Q: The target is the co-chaperone DjlA N-terminal domain-containing protein from Spirosoma, perhaps one domain of a longer chain. Its sequence is: MAVQDLYMGLGALAYAVAKADGQLHSAESRAIRELLEAEPFGDVARCAFTLKEFHNDSPEEAYQFALRYFEANKRFLDRQRKFHFLRIAHTIADSHNDISDCERALLDRLKADLETL
The starting binder, a minibinder of 71 residues, is: SLREALKEAYSVLQRQRRLVIADPSEESIKRYNTLRKGFRKLAKKIIKLQDEEEEEEEEEEEGEGGEEENN

The two are predicted to dock like this:
């Protein structure tokens, strides 16, 4: 139970958002890995994202994985980190076209779920 | 392979995480922290290899295009 573990969740969340409308292309995957690399535990976040790709998890499986990590480590997940993680999710959703209905619903759900932690 | 080693380290780490949640003893937490640190070391190796593979792909594309069309 450490700050690092929040970034296991962040990587899975990034995958869930990116996969939300069904496809995740290699160029998009590369862009997301670069985005995650900028974070304090970017190596962990990027690795978690890659593991979800390896397993080809559904968006829902990856989202639930992320929430479990956030919940278990909520003492390190202050309001600033919640906002920052939500901003990263929005950046991913915006990155490849207009935000889809699936991505919008997921982002609204994420905001609500983070507020209940 | 390194990919399989990562998957195994991840599985072991997830199993220990569940044990800590069920029984947060000093020994259980210490074992989790040891596994977490080891996982990060392996993650750094995977990322380095992934970056090297992507760099090699870019060089092959540039070299292939440049060799034939520039000469």
């Amino acid at each position: 139970m450490a700050v690092q573990d929040l970034y296991m969740g962040l990587g899975a969340l990034a995958y869930a958002v990116a996969k939300a409308d069904g496809q995740l292309h290699s160029a998009e995957s590369r862009a997301i890995r670069e985005l995650l690399e900028a974070e304090p535990f970017g190596d962990v976040a990027r690795c978690a994202f890659t593991l979800k790709e390896f397993h080809n998890d559904s968006p829902e499986e990856a989202y639930q994985f992320a929430l479990r990590y956030f919940e278990a480590n909520k003492r390190f997940l202050d309001r600033q980190r919640k906002f920052h993680f939500l901003r990263i999710a929005h950046t991913i959703a915006d990155s490849h076209n207009d935000i889809s209905d699936c991505e919008r619903a997921l982002l609204d759900r994420l905001k609500a779920d983070l507020e209940t932690l | 392979s390194l990919r399989e080693a990562l998957k195994e380290a991840y599985s072991v780490l997830q199993r220990q995480r569940r044990l800590v949640i069920a029984d947060p003893s000093e020994e259980s937490i210490k074992r989790y922290n040891t596994l977490r640190k080891g996982f990060r070391k392996l993650a750094k190796k995977i990322i380095k290899l992934q970056d090297e593979e992507e760099e090699e792909e870019e060089e092959e594309e540039e070299g292939e295009g440049g060799e034939e069309e520039n000469n």
Where does the binder sit, and what is the site like?

A: Two binder helices lie across a mostly helical face of the target. The middle of that face is greasy: Met8, Cys47, Leu51, Phe54 and Phe65. At one end are Met1, Asp5, Arg68, Tyr69 and Ala72; at the other, a charged rim with Arg30, Arg33, Asp43 and Arg46. Every structure and every binding effect described here is computed, not measured in a laboratory.

Q: The first mutant puts isoleucine in place of Leu6 and isoleucine in place of Ala43. What happens?

A: Predicted binding is sharply reduced, so the baseline stays. In the baseline, Leu6 on helix 1 rests on the target's Cys47 and Leu51, and Ala43 on helix 2 also meets Cys47. The mutant has no reliably predicted placement, so its new contacts can't be read. One possible reason is that the bulkier side chain at 43 crowds Cys47.

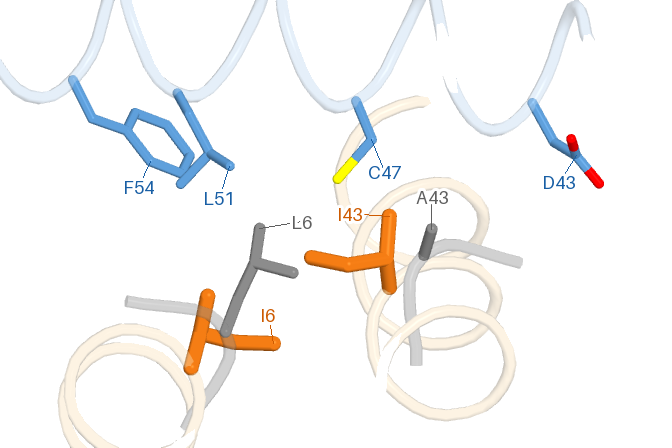
Isoleucine in place of Leu6 and Ala43 (new side chains orange, old ones gray), laid onto the earlier design's pose near the target's Asp43, Cys47, Leu51 and Phe54 (blue). Dashes in these pictures mark polar contacts in a single prediction; a bond that most other predictions lack is treated as absent in the text.

Q: Next, lysine in place of Arg3 and arginine in place of Tyr10?

A: Predicted binding is sharply reduced, and the baseline is kept. Arg3 lies against the target's Phe54. Tyr10 is more central, packing on Met8, Leu51 and Phe65 and hydrogen-bonding to Lys52. The mutant's pose is too uncertain to give contacts, but arginine at 10 probably suits the site badly, since it brings positive charge to a greasy patch beside a lysine.

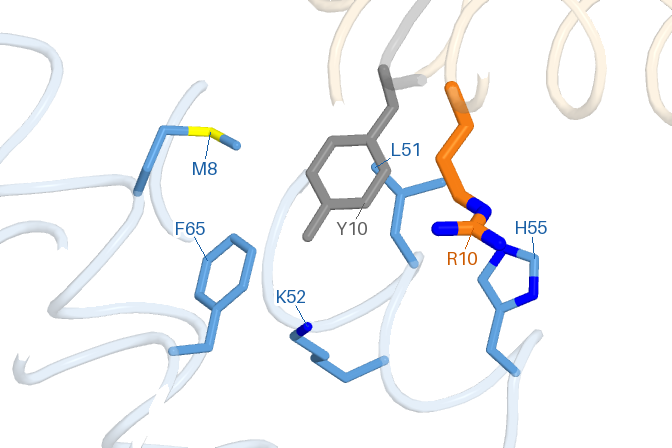
Arginine in place of Tyr10, with the target's Met8, Leu51, Lys52, His55 and Phe65.

Q: And lysine in place of Ile21 with leucine in place of Gln50?

A: Predicted binding is again sharply reduced; the baseline doesn't change. Ile21 only grazes the target's Met1, while Gln50 packs on Arg33 and hydrogen-bonds to Arg46. The mutant isn't placed dependably. Leucine can't make that hydrogen bond, which may contribute, though the two swaps aren't separated.

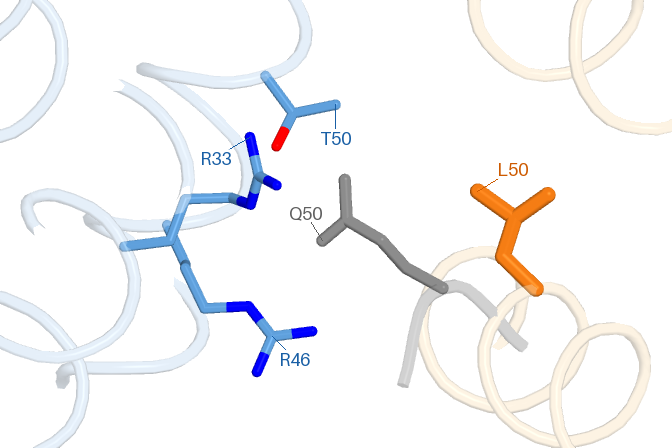
Leucine in place of Gln50, with the target's Arg33, Arg46 and Thr50.

Q: Asparagine in place of Arg3, methionine in place of Phe39 and glycine in place of Asp51?

A: This mutant falls well short of the baseline, with predicted binding sharply reduced. Phe39 sits in the greasy middle on the target's Met8, Cys47 and Leu51, and Asp51 forms a salt bridge with Arg46. No trustworthy pose shows what replaces them. Glycine has no side chain to pair with Arg46, a likely part of the cost.

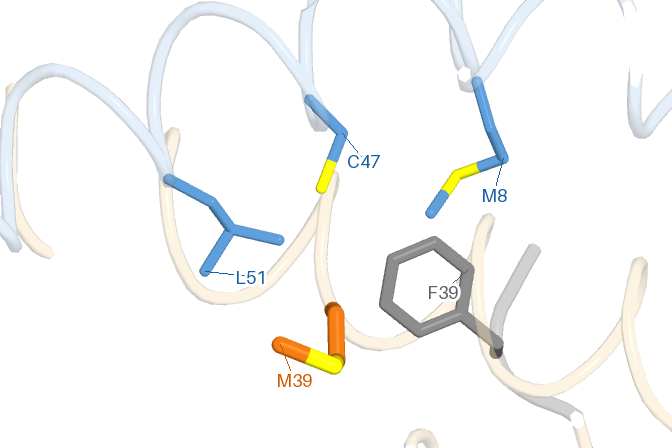
Methionine in place of Phe39, laid onto the earlier design's pose, with the target's Met8, Cys47 and Leu51.

Q: Glutamine in place of both Arg3 and Arg40?

A: Predicted binding is sharply reduced, so neither swap is carried forward. Arg40 packs on the target's Gln4, Phe41, Asp43 and Val44 and forms a salt bridge with Asp43. Glutamine is uncharged and can't keep that salt bridge, which plausibly hurts, although the mutant's own pose is unclear and Arg3 changes too.

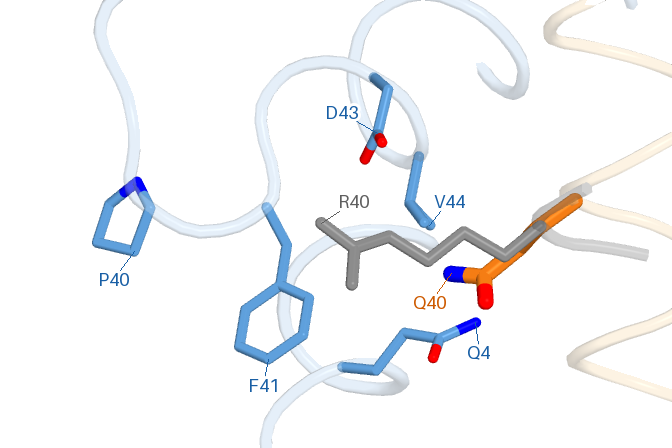
Glutamine in place of Arg40, laid onto the earlier design's pose, with the target's Gln4, Pro40, Phe41, Asp43 and Val44.

Q: Phenylalanine in place of Arg17 and asparagine in place of Asp51?

A: Predicted binding is greatly improved, and this mutant becomes the baseline. Arg17 packed on the target's Tyr69 and hydrogen-bonded to the backbone of Arg68. Phe17 instead packs on Met1, Arg68, Tyr69 and Ala72. Asn51 trades a salt bridge with Arg46 for a hydrogen bond to it. Nearby, the binder's Tyr32 gains a hydrogen bond to Tyr69. The broader greasy contact at 17 is a likely help, but the swaps come as a pair.

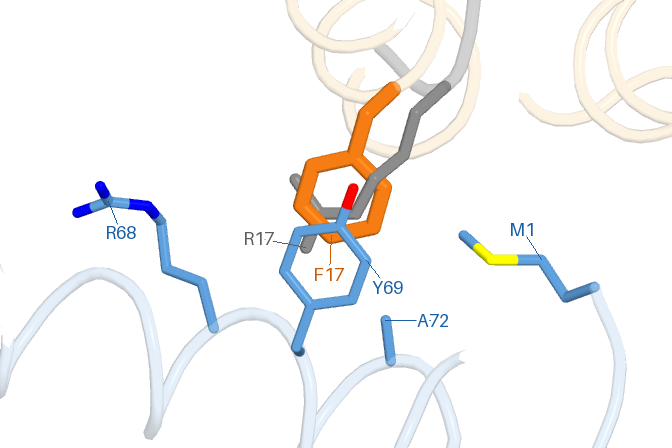
Phenylalanine in place of Arg17, with the target's Met1, Arg68, Tyr69 and Ala72.

Q: From that baseline, isoleucine in place of Leu13 and aspartate in place of Glu54?

A: Predicted binding is sharply reduced, and the baseline stands. Leu13 had only a slight contact with the target's Met8, and Ile13 has no steady one. Asp54 keeps both the packing on Arg30 and the salt bridge with Arg33. The contact changes are too small to explain so large a drop.

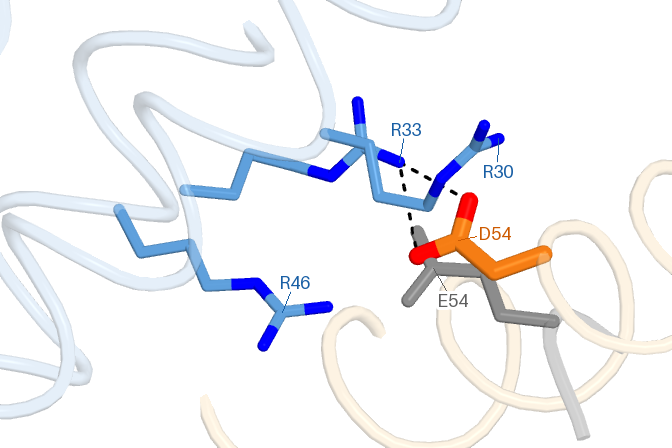
Aspartate in place of Glu54, with the target's Arg30, Arg33 and Arg46.

Q: Methionine in place of Phe39, valine in place of Ala43 and aspartate in place of Glu54?

A: Predicted binding is sharply reduced, leaving the baseline as it was. Met39 keeps its contact with the target's Cys47 but loses Met8 and Leu51, and Leu6 also lets go of Cys47. Val43 still meets Cys47, and Asp54 holds its arginines. The likeliest weakness is the thinner greasy contact around position 39.

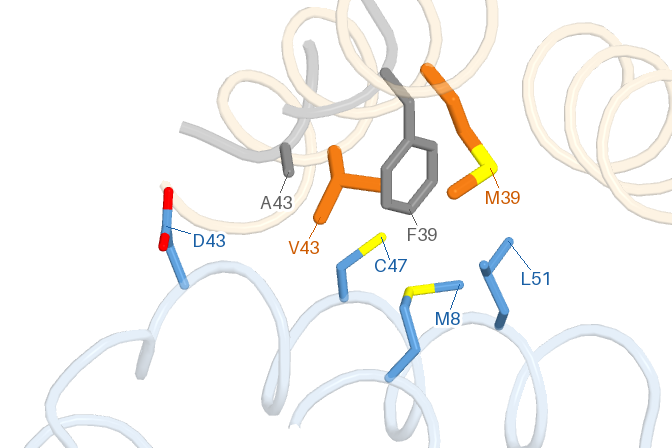
Methionine in place of Phe39 and valine in place of Ala43, with the target's Met8, Asp43, Cys47 and Leu51.

Q: Tyrosine in place of Phe17 and aspartate in place of Asn51?

A: Predicted binding is sharply reduced; Phe17 and Asn51 remain in the baseline. Tyr17 still packs on the target's Met1 and Tyr69 and gains a hydrogen bond to the backbone of Arg68, but no longer packs on Ala72. Asp51 regains the salt bridge with Arg46. On paper that is a fair exchange, so the contacts don't account for the size of the loss.

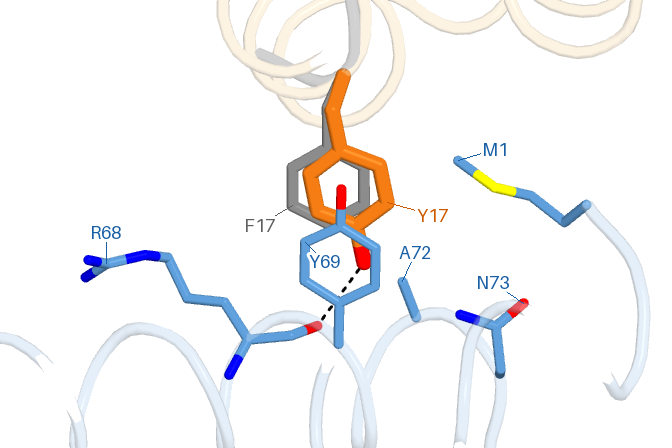
Tyrosine in place of Phe17, with the target's Met1, Arg68, Tyr69, Ala72 and Asn73.

Q: Glutamine in place of Phe17, again with aspartate in place of Asn51?

A: Here too predicted binding is sharply reduced, and the baseline holds. Gln17 keeps the target's Met1 and Tyr69 but loses Arg68 and Ala72, while Gln14 and Tyr32 both lose hydrogen bonds to Tyr69. Asp51 pairs with Arg46 but now lies near Glu37, a like charge. A polar side chain at 17 probably fits this greasy end poorly, though Asp51 may share the blame.

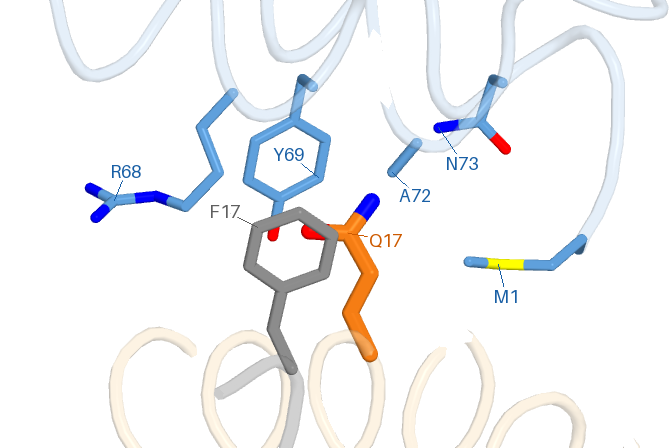
Glutamine in place of Phe17, with the target's Met1, Arg68, Tyr69, Ala72 and Asn73.

Q: Phenylalanine in place of Ile29, lysine in place of Tyr32 and leucine in place of Ile47?

A: Predicted binding is sharply reduced, so all three are dropped. Ile29 just brushes the target's Met1. Tyr32 packs on Met1 and Asp5 and hydrogen-bonds to Asp5 and Tyr69; Ile47 packs on Asp43 and Arg46. The mutant can't be placed with confidence. Losing the aromatic ring at 32 is one plausible cause among three swaps.

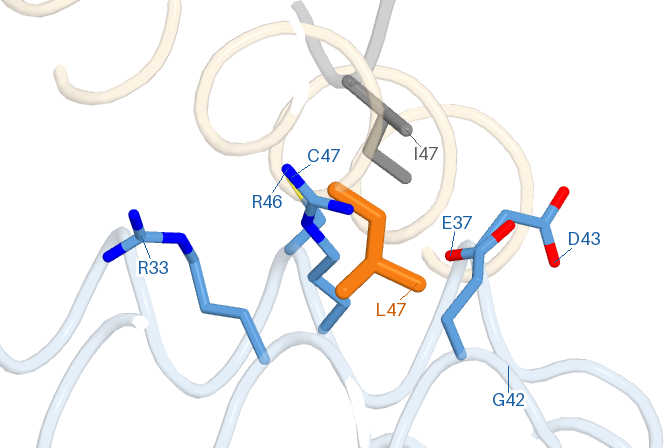
Leucine in place of Ile47, laid onto the earlier design's pose, with the target's Arg33, Glu37, Gly42, Asp43, Arg46 and Cys47.

Q: Tyrosine in place of Leu13, glycine in place of Ala43 and aspartate in place of Glu57?

A: Predicted binding is reduced, plainly but less drastically, and the baseline remains. Tyr13 gains a hydrogen bond to the target's Asp5 and packs on Met8. Against that, Gly43 hardly reaches Cys47, Asp57 loses Glu57's salt bridge with Arg30, and Tyr32 loses its hydrogen bond to Tyr69. The gains at 13 seem not to cover these losses.

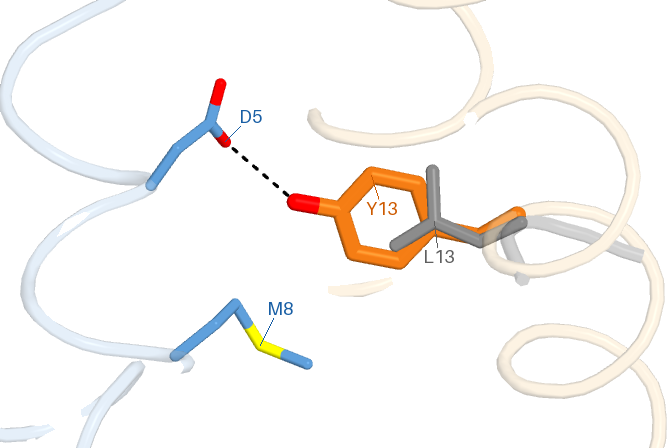
Tyrosine in place of Leu13, with the target's Asp5 and Met8.

Q: Phenylalanine in place of Tyr32 and aspartate in place of Glu54?

A: Predicted binding is improved, and this mutant is the new baseline. Phe32 gives up hydrogen bonds to the target's Asp5 and Tyr69 but still packs on Met1 and Asp5. Asp54 keeps Arg30 and Arg33. Elsewhere, Gln50 gains a hydrogen bond to Thr50 and Glu61 a salt bridge with Arg30. The ring at 32 may matter more than its hydroxyl, but the effects of the two swaps can't be told apart.

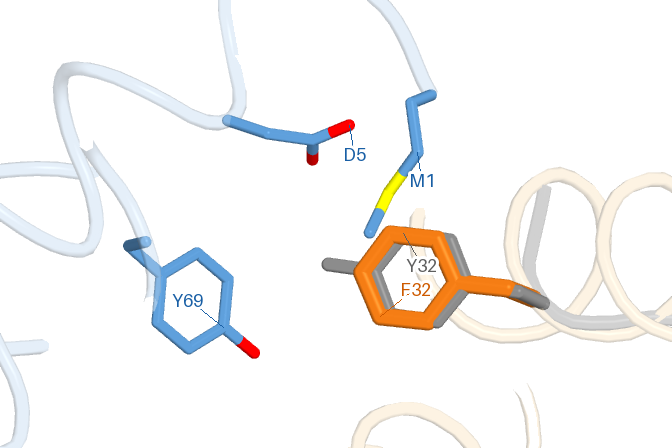
Phenylalanine in place of Tyr32, with the target's Met1, Asp5 and Tyr69.

Q: Threonine in place of Arg3, serine in place of Leu6 and leucine in place of Ala43?

A: Predicted binding is sharply reduced, and the baseline is unchanged. Arg3 now touches the target's Phe54 only lightly, but Leu6 packs on Cys47 and Leu51, and Ala43 on Cys47. The mutant's position is unresolved. Small, polar serine is a poor match for the greasy surface under position 6, which probably contributes.

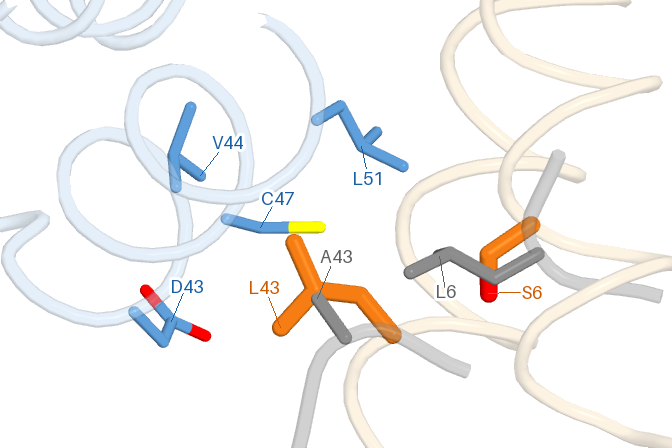
Serine in place of Leu6 and leucine in place of Ala43, with the target's Asp43, Val44, Cys47 and Leu51.

Q: Isoleucine in place of Lys7, valine in place of Ile47 and alanine in place of Glu57?

A: Predicted binding is improved, and all three swaps enter the baseline. Ile7 still packs on the target's Phe54, and Val47 still packs on Asp43 and Arg46. Ala57 gives up the salt bridge with Arg30. A greasy side chain against Phe54 is a reasonable source of the gain, but no mutant tests it alone.

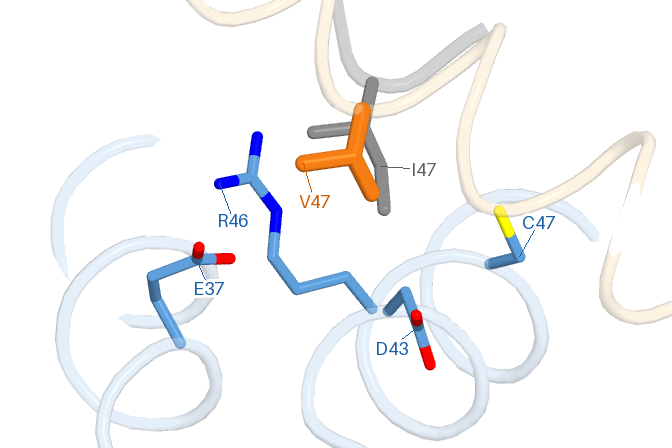
Valine in place of Ile47, with the target's Glu37, Asp43, Arg46 and Cys47.

Q: Arginine in place of Gln14, histidine in place of Phe39 and glutamate in place of Asp54?

A: Predicted binding is sharply reduced, and the baseline is retained. Gln14 packs on the target's Phe65 and Tyr69 and hydrogen-bonds to Tyr69; Phe39 covers Met8, Cys47 and Leu51. No dependable pose emerges for the mutant. Histidine is more polar than phenylalanine, a likely handicap in the greasy middle.

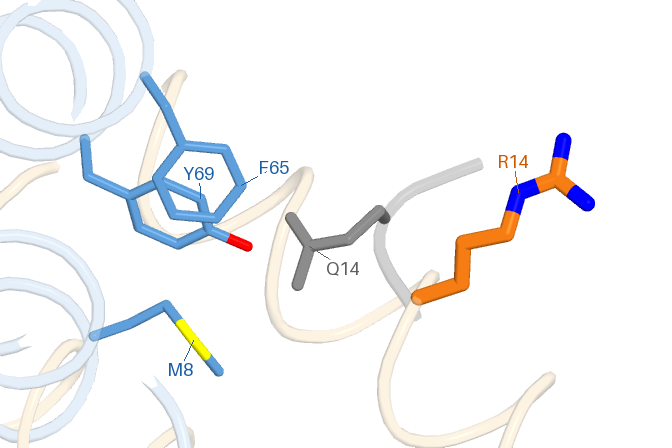
Arginine in place of Gln14, laid onto the earlier design's pose, with the target's Met8, Phe65 and Tyr69.

Q: Which design is best overall, then?

A: The last baseline, carrying Ile7, Phe17, Phe32, Val47, Asn51, Asp54 and Ala57. Its predicted binding is greatly improved over the start, and its modelled pose is confident. Its sequence is: SLREALIEAYSVLQRQFRLVIADPSEESIKRFNTLRKGFRKLAKKIVKLQNEEDEEAEEEEEGEGGEEENN

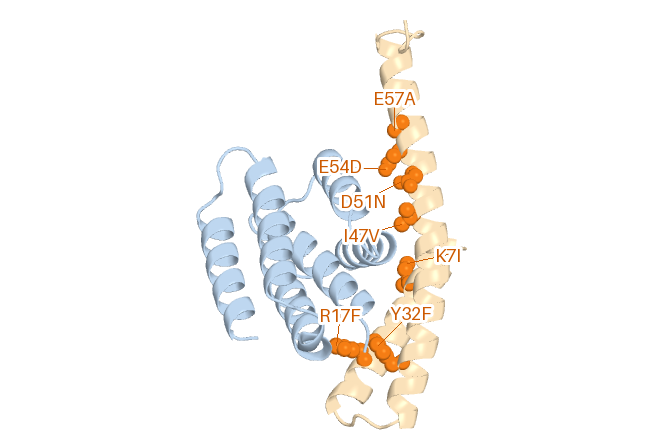
The whole final complex, with the target in pale blue, the binder in pale orange and the side chains that differ from the start as orange spheres.

Q: What does this target want from a binder?

A: The predictions favor a greasy core: leucine at 6, tyrosine at 10 and phenylalanine at 39, covering the target's Cys47, Leu51, Phe65 and Met8. Every swap tried at these positions loses, though always in company. Position 43 seems to want alanine: glycine, valine, leucine and isoleucine all appear in losing mutants.

At the Met1 and Tyr69 end, the predictions favor phenylalanine at 17 and 32. Tyrosine and glutamine at 17 both lose, each alongside aspartate at 51, so that lesson is shared. Isoleucine at 7, against Phe54, comes with a gain.

On the rim, Arg40 pairs with the target's Asp43, Asn51 bonds to Arg46, and an acid at 54 pairs with Arg33. The salt bridge from position 57 to Arg30 looks expendable, since the mutant with alanine there improves. What to avoid is polar or charged side chains in the greasy middle, extra bulk at 43, and the loss of Arg40's charge. Position 3 is a caution: all four replacements for arginine sit in losing mutants, yet its contact is modest and its own effect is never isolated.